Interviewer: What is the target, and where is the site?

Designer: It is a pre-peptidase C-terminal domain-containing protein from Cytophagales. The site spans a helical stretch, nearby loops and a little of one strand.

Interviewer: The target sequence is: MQYLKTAFLSLVVMALATLAPNKSYAQCDAAGFIDHCNGKLVNGYNFLKSFSIDGAKAGNGGKVEYSYVFSKDSNYLVTLCGKDGDAKKLIVTLYDSNRKELGSNLDKASGAFYPVFGYKCSATGIYYLSFSYQGGGECGGSVLGFKR

The starting antibody Fv, numbered sequentially along each chain, is: VH: DVQLQESGPSLVKPSQTLSLTCSVTGDSNTRAFWSWIRKFPGNRLEYMGYVSYSGYTKYNPSLKSRISITRDTSKNQYYLDLNSVTTEDTATYYCANYNLAYWGQGTLVTVSA VL: DIVLTQSPATLSVTPGNSVSLSCRASQSVDVQLHWYQQKSHESPRLLIKYASMLDSGIPSRFSGSGSGTDFTLSINSVETEDFGMYFCQQDNEFPYTFGGGTKLEIK

Modelled complex:
Amino acid sequence: MQYLKTAFLSLVVMALATLAPNKSYAQCDAAGFIDHCNGKLVNGYNFLKSFSIDGAKAGNGGKVEYSYVFSKDSNYLVTLCGKDGDAKKLIVTLYDSNRKELGSNLDKASGAFYPVFGYKCSATGIYYLSFSYQGGGECGGSVLGFKR
Amino acid sequence: DVQLQESGPSLVKPSQTLSLTCSVTGDSNTRAFWSWIRKFPGNRLEYMGYVSYSGYTKYNPSLKSRISITRDTSKNQYYLDLNSVTTEDTATYYCANYNLAYWGQGTLVTVSA
Amino acid sequence: DIVLTQSPATLSVTPGNSVSLSCRASQSVDVQLHWYQQKSHESPRLLIKYASMLDSGIPSRFSGSGSGTDFTLSINSVETEDFGMYFCQQDNEFPYTFGGGTKLEIK
């Protein structure tokens, strides 16, 4: 009598477990977002690098970070994209090699998020692009372009 | 710089499929994606959808059962198919790039018996 | 769908005077509001992107302002080439939508 109740409970748990994993929304499929962001390189900007931003997998206090070498006097453009086209509440912050903050797509005065961020490089060197979501846990894509 | 040109029939009968081609020439972002927009009589504009270089699409829900946007990247051509048209689909059809900075000249398509 | 309401529907102006065109969104579009000009027998031309950024090659007499739901396109010292239709467009939320337009005409 008791092992029949145990067997029934085990079968129900197994069925529920097999149904739950199909909610793999934590899998960040950024390919379409990156395609959207590639299409946003206009006015002579050329593709350099694409980035997948998985807010659910962010380390370093909820940030996803990439580095790239920028050349003096070149112009750089970062495009930011998400599920509905341009990204929502996705922050990119640019740091120089000494980790000095150089700029962001977040207008701190208004709280507005611009889906693009531009920087004219003043010194050749390694730069860091730090991505985070205000509120966390989202999936996005980004493209870095340049023009001389 | 970038040039877009729509081509296809100017007259389509009701219940048929409207098929248009966007030919893209000039500079330079070979990974761009392209949009279709239409302008109805009376100056109302409707964003129809887009296709990316890799074939990812997004369609206006008002059209999703009738619309298909495809591409041939070797020809740098982008195609609009709109099924089961009615006279309400009479409009000038434009192709444009992702941020709508470059537009084709537009092509008037009349749906009439 | 986000509805963009443009006002006025028609605006008559003498060249040399300044004008402002209004676009109001039914819900916030943040700064993802763009302005287009369409002259007779021409395709739309992008003027302002992200509410306030002039597109390349657009005369500085054009300017844009606003965020959220209320946006303004301003033309300082209207020139004869500026007459035509003006549309706002949002790409904050799909489907992307356009306003109904403002016709700028000579007074």

What kind of evidence is this?

Designer: All structures and binding effects here are inferred by computation, not measured.

Interviewer: What does heavy-chain p.Asn99Glu do?

Designer: The asparagine, in CDR-H3, rests against target Val42. Predicted affinity rises, making this the baseline, the design later steps build on. Glutamate keeps that contact and adds a salt bridge to target Lys40, the likely source of the gain.

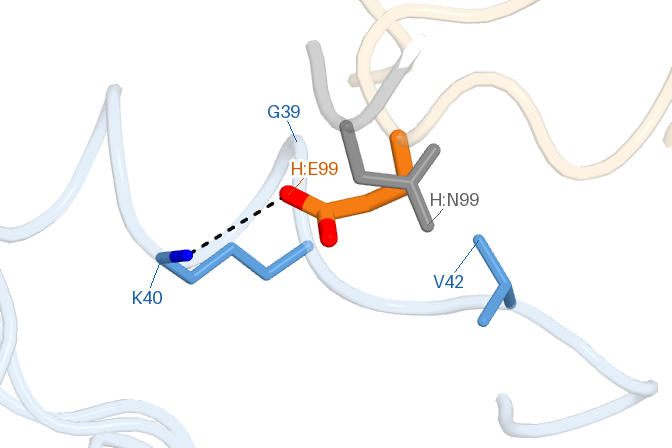
Heavy-chain p.Asn99Glu is shown with the old side chain gray, the new one orange, and target Gly39, Lys40 and Val42 blue. The close-ups each come from a single predicted structure, whose polar contacts are dashed; the text counts only contacts that most of the models share.

Interviewer: And light-chain p.Met53Val?

Designer: This CDR-L2 methionine touches target Val116. The variant comes out far behind in the prediction, with no reliable pose. Short, branched valine may lack the necessary reach.

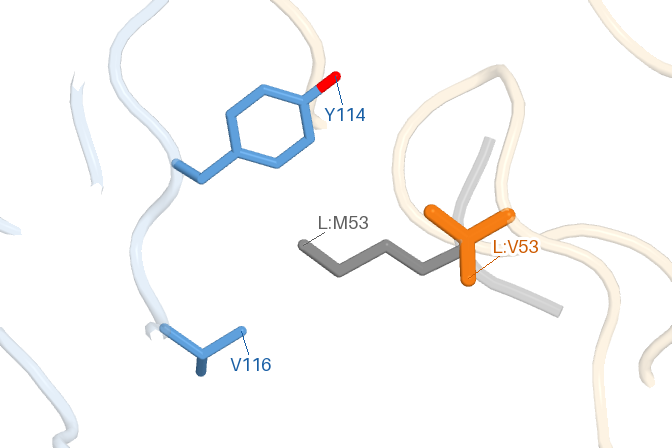
Light-chain p.Met53Val appears beside target Tyr114 and Val116.

Interviewer: What about heavy-chain p.Asn29Gln / light-chain p.Ser52Met?

Designer: The asparagine hydrogen-bonds to target Asn38's backbone; the serine grazes target Tyr114. The pair underperforms in silico. Methionine adds no real contact, and the longer glutamine loses the hydrogen bond, a plausible cost.

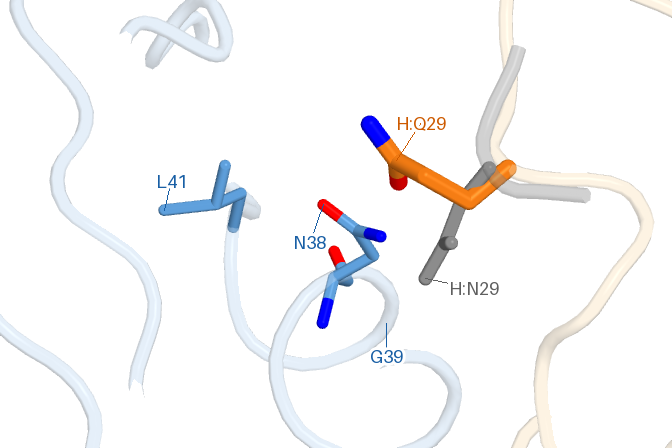
Heavy-chain p.Asn29Gln is overlaid near target Asn38 and Leu41.

Interviewer: How does heavy-chain p.Tyr53Asn fare?

Designer: This CDR-H2 tyrosine lies against target Asp35 and hydrogen-bonds to it. Predicted affinity falls sharply. No dependable pose emerges; asparagine is perhaps too short to do either job.

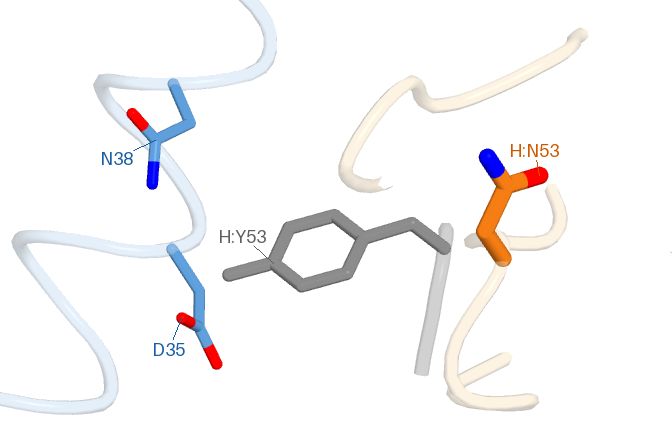
Heavy-chain p.Tyr53Asn is overlaid near target Asp35 and Asn38.

Interviewer: And heavy-chain p.Arg31Lys / light-chain p.Tyr96Phe?

Designer: The arginine contacts target Asn38 and Phe47; the tyrosine skims target His36. The prediction is about level, so the baseline stays. Lysine keeps the Asn38 contact and phenylalanine makes no lasting one, suggesting that the lost contacts matter little.

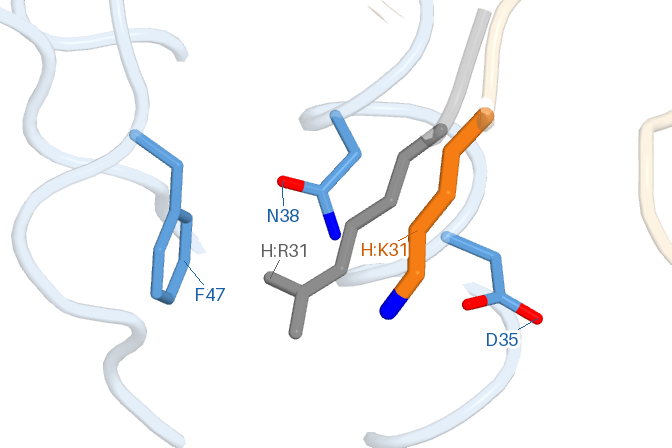
Heavy-chain p.Arg31Lys appears with target Asn38 and Phe47.

Interviewer: What comes of heavy-chain p.Phe33Thr / light-chain p.Val31Glu / light-chain p.Met53Tyr?

Designer: The phenylalanine covers target Asp35, His36 and Gly39, while the valine and methionine meet target Tyr114 and Val116, respectively. This step is expected to hurt badly and yields no trustworthy pose. Disrupted hydrophobic packing is plausible, though no single replacement can be blamed.

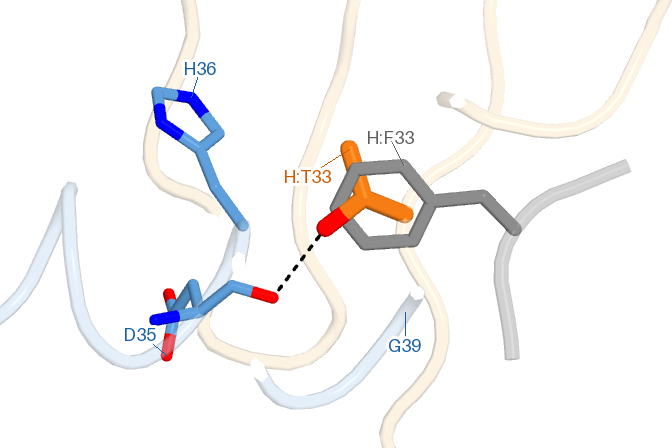
Heavy-chain p.Phe33Thr appears with target Asp35, His36 and Gly39.

Interviewer: And heavy-chain p.Glu99Asn / light-chain p.Asp30Gly / light-chain p.Glu93Asp?

Designer: Heavy-chain Glu99 pairs with target Lys40. Light-chain Asp30 grazes target Lys88, and light-chain Glu93 has no stable partner. The variant comes out behind in the prediction. The new aspartate forms a salt bridge with Lys88, apparently too little to offset losses that include the Lys40 bridge.

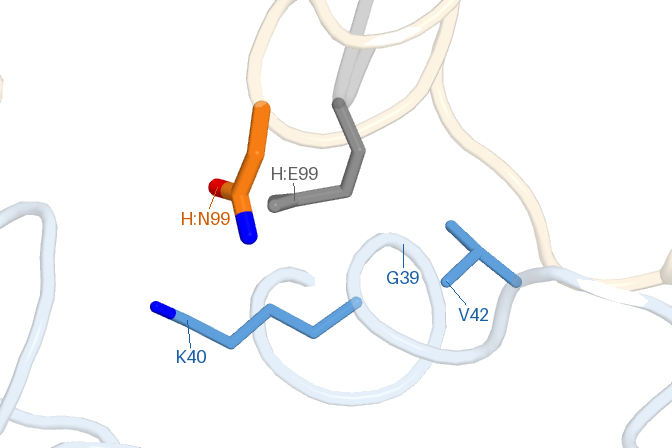
Heavy-chain p.Glu99Asn is drawn beside target Lys40 and Val42.

Interviewer: What about heavy-chain p.Asn29Val / light-chain p.Gln32Gly?

Designer: The asparagine hydrogen-bonds to target Asn38's backbone, the glutamine to target Asp86. Predicted affinity falls steeply, leaving the pose uncertain. Neither new residue offers a side-chain hydrogen bond, which may explain it.

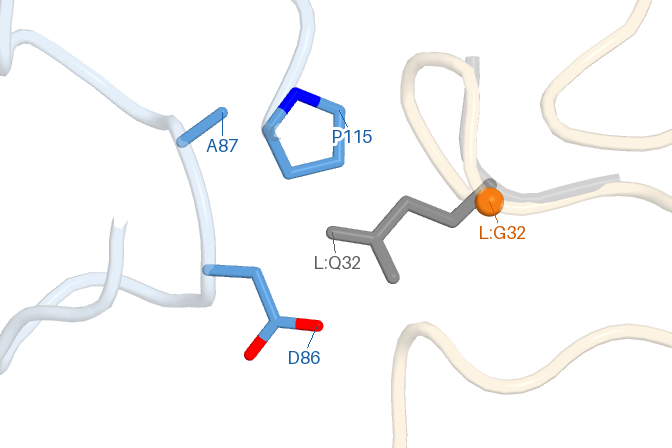
Light-chain p.Gln32Gly is overlaid near target Asp86 and Pro115.

Interviewer: And heavy-chain p.Ala32Gly/p.Phe33His?

Designer: In CDR-H1, the alanine makes no lasting contact, while the phenylalanine lies on the target helix. The pair outperforms in silico and becomes the baseline. Histidine hydrogen-bonds to target Asp35's backbone, heavy-chain Ser52 and Ser54 gain bonds to that aspartate, and glycine stays out of contact. A polar ring may suit this polar helix, though glycine could contribute by relaxing the loop.

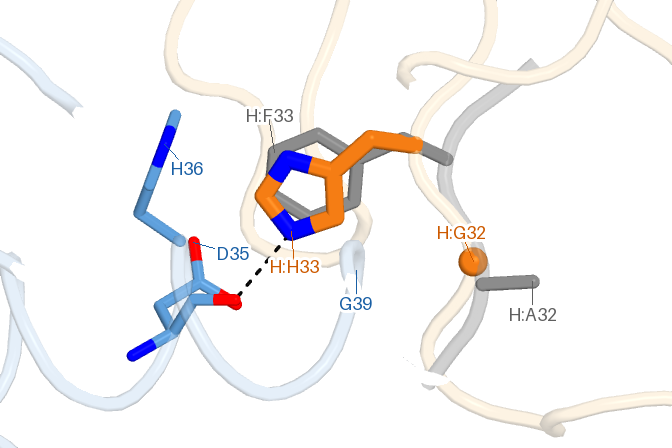
Heavy-chain p.Ala32Gly/p.Phe33His appears with target Asp35, His36 and Gly39.

Interviewer: How does light-chain p.Val31Tyr/p.Tyr50Asp do?

Designer: Both original residues touch target Tyr114; the tyrosine also covers target Pro115 and Val116 and hydrogen-bonds to target Lys40. The variant underperforms heavily in silico. The new tyrosine bonds to target Asp107 and Ser110, but aspartate retains only the Pro115 contact. The pose shifts, and the heavy chain loses contacts with target Val42 and Asn43. Those losses probably outweigh the new bonds.

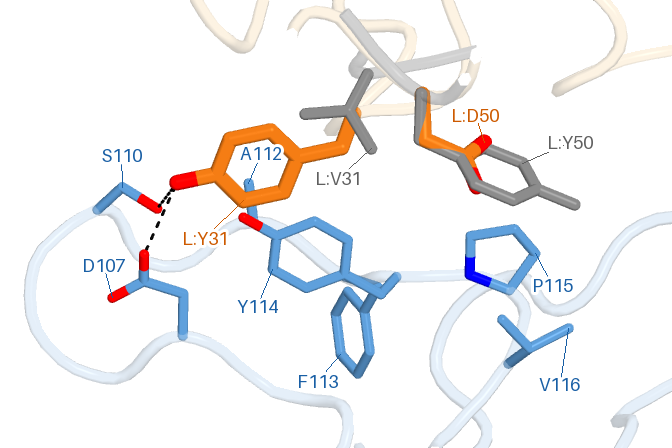
Light-chain p.Val31Tyr/p.Tyr50Asp appears with target Asp107, Ser110, Tyr114 and Pro115.

Interviewer: And heavy-chain p.Ala101Ser / light-chain p.Val31Ile / light-chain p.Asp55Glu?

Designer: The alanine has no regular partner, the valine touches target Tyr114, and the aspartate hydrogen-bonds to target Asn43. This step is expected to help, and all three replacements join the baseline. Serine brushes target Val42, isoleucine stays against Tyr114, and glutamate merely grazes Asn43. These contacts do not clearly explain the gain.

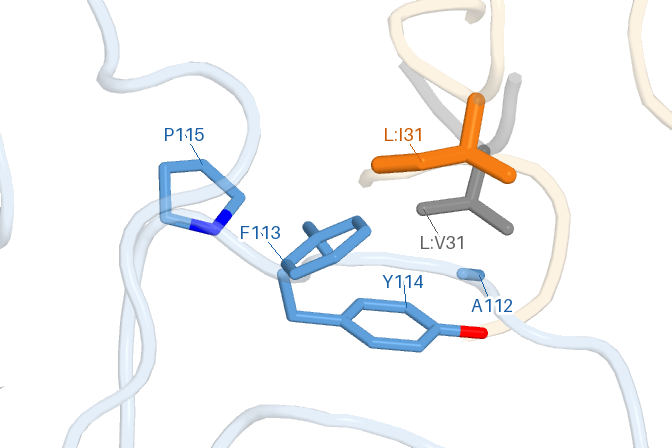
Light-chain p.Val31Ile is drawn with target Ala112 and Tyr114.

Interviewer: What does heavy-chain p.Tyr98Asn do?

Designer: This CDR-H3 tyrosine leans on target His36. The replacement comes out ahead in the prediction and is kept. Asparagine hydrogen-bonds to both the backbone and side chain of His36 and touches target Gly39. A compact amide seems to match the helix's polar groups better than the bulky ring.

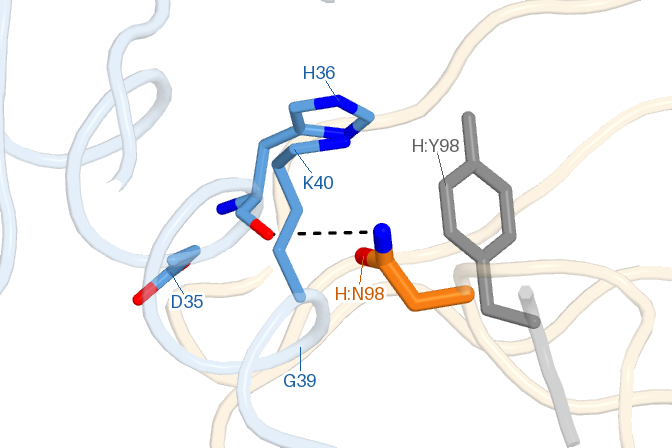
Heavy-chain p.Tyr98Asn appears beside target His36 and Gly39.

Interviewer: And heavy-chain p.Ser52Thr / light-chain p.Tyr50Arg?

Designer: The serine hydrogen-bonds to target Asp35; the tyrosine bonds to target Lys40 and rests on target Tyr114 and Pro115. Predicted affinity falls a long way, and no pose is convincing. Threonine might crowd Asp35, or arginine might repel Lys40.

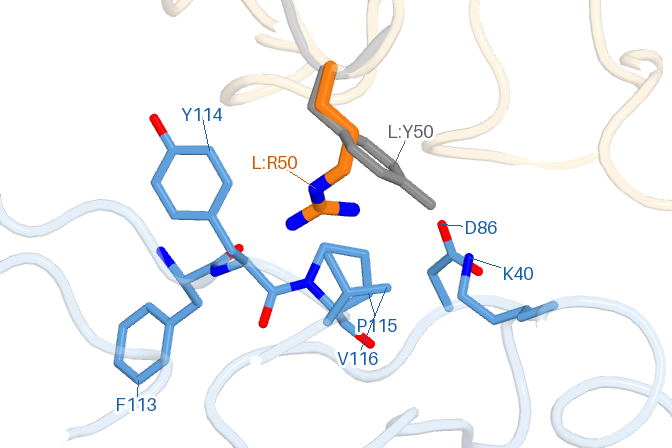
Light-chain p.Tyr50Arg is overlaid near target Lys40, Tyr114 and Pro115.

Interviewer: What about heavy-chain p.Arg31Pro/p.Ser52Gln/p.Asn98Ser?

Designer: The originals engage target Asn38, Asp35 and His36, respectively. The trio comes out far behind in the prediction and cannot be placed reliably. Disturbing these helix contacts together is probably too much.

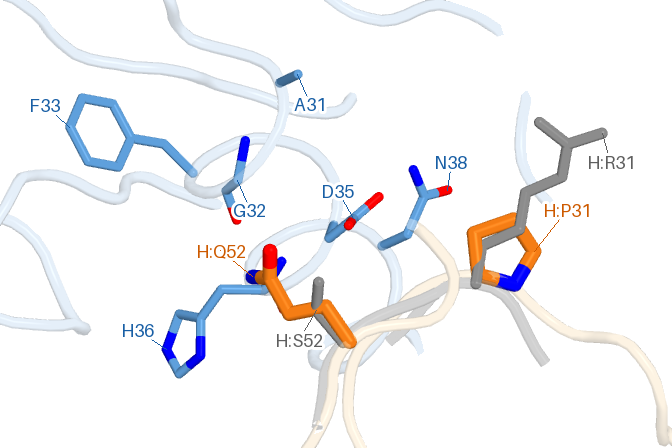
Heavy-chain p.Arg31Pro/p.Ser52Gln is overlaid near target Asp35, His36 and Asn38.

Interviewer: And heavy-chain p.Asn98Gly/p.Glu99Asn?

Designer: The asparagine bonds to target His36; the glutamate pairs with target Lys40 and touches target Val42. This is expected to hurt greatly. Glycine only skims target Gly39, and the new asparagine keeps just Val42. Losing both the hydrogen bonds and the salt bridge is the likely cause.

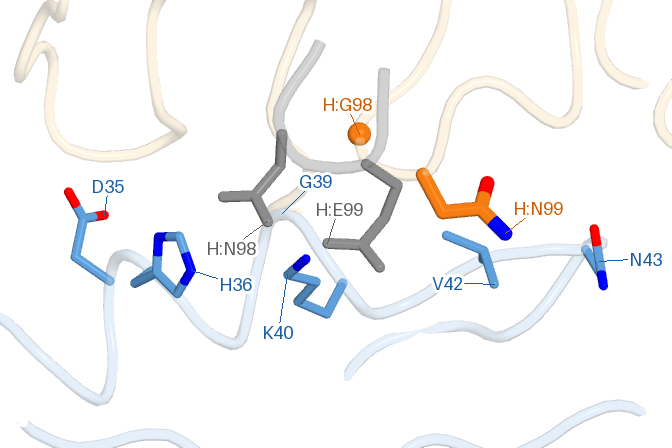
Heavy-chain p.Asn98Gly/p.Glu99Asn appears with target His36, Lys40 and Val42.

Interviewer: How does light-chain p.Asn92Asp fare?

Designer: This CDR-L3 asparagine hydrogen-bonds through its backbone to target Lys88. Predicted affinity is essentially unchanged, so the baseline stands. Aspartate keeps that bond and adds a salt bridge to Lys88, whose benefit may be cancelled by the cost of shedding water.

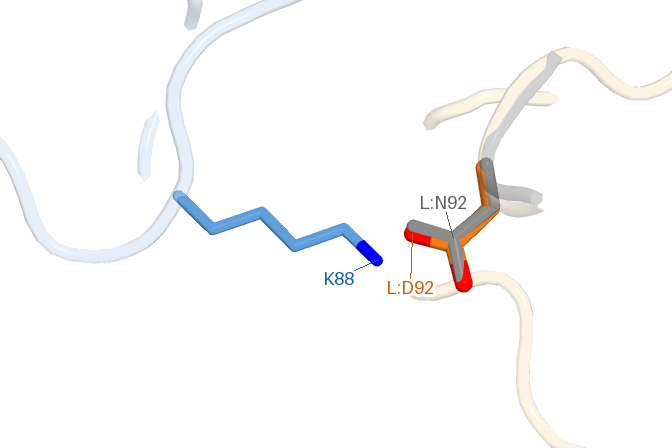
Light-chain p.Asn92Asp is drawn beside target Lys88.

Interviewer: And heavy-chain p.Asn98Gly / heavy-chain p.Glu99Leu / light-chain p.Gln32Glu?

Designer: The originals make polar contacts with target His36, Lys40 and Asp86, respectively. The variant underperforms in silico. Glycine loses the His36 bonds, and leucine touches target Lys40 and Val42 without a salt bridge. The new glutamate pairs with target Lys88 but sits near the like charge of Asp86. Any of these drawbacks could contribute.

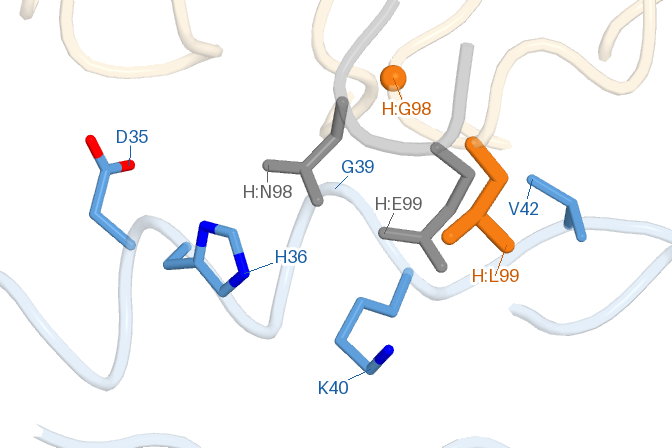
Heavy-chain p.Asn98Gly/p.Glu99Leu appears with target His36, Lys40 and Val42.

Interviewer: Which design is best overall?

Designer: The one carrying heavy-chain p.Ala32Gly/p.Phe33His/p.Tyr98Asn/p.Asn99Glu/p.Ala101Ser and light-chain p.Val31Ile/p.Asp55Glu. It far outperforms the start in silico, with a confidently modelled interface.

Its sequence is: VH: DVQLQESGPSLVKPSQTLSLTCSVTGDSNTRGHWSWIRKFPGNRLEYMGYVSYSGYTKYNPSLKSRISITRDTSKNQYYLDLNSVTTEDTATYYCANNELSYWGQGTLVTVSA VL: DIVLTQSPATLSVTPGNSVSLSCRASQSVDIQLHWYQQKSHESPRLLIKYASMLESGIPSRFSGSGSGTDFTLSINSVETEDFGMYFCQQDNEFPYTFGGGTKLEIK

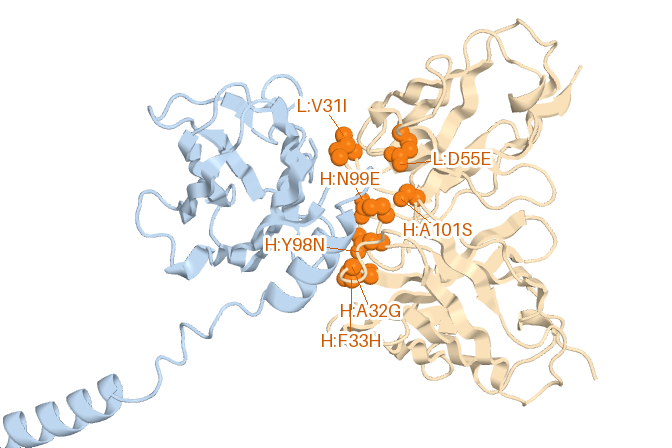
The whole complex shows the target pale blue, the binder pale orange, and side chains that differ from the start as orange spheres.

Interviewer: So what does this target want from a binder?

Designer: The predictions favor polar partners along its helix. The clearest evidence, from single replacements, supports an acid at heavy-chain Glu99 for target Lys40, a small amide at heavy-chain Asn98 for target His36, and keeping heavy-chain Tyr53 near target Asp35. Combined steps also point to a polar ring at heavy-chain His33, a small hydroxyl at heavy-chain Ser52 and a short amide at heavy-chain Asn29.

Around target Tyr114 and Pro115, they favor aromatic or hydrophobic side chains: light-chain Tyr50, Met53 and Ile31. Neutral light-chain Gln32 appears to suit target Asp86.

They argue against shortening light-chain Met53 to valine, and against combinations that charge light-chain position 50 or strip away the CDR-H3 polar contacts. Salt bridges to target Lys88 look attractive, but no variant that adds one improves predicted affinity.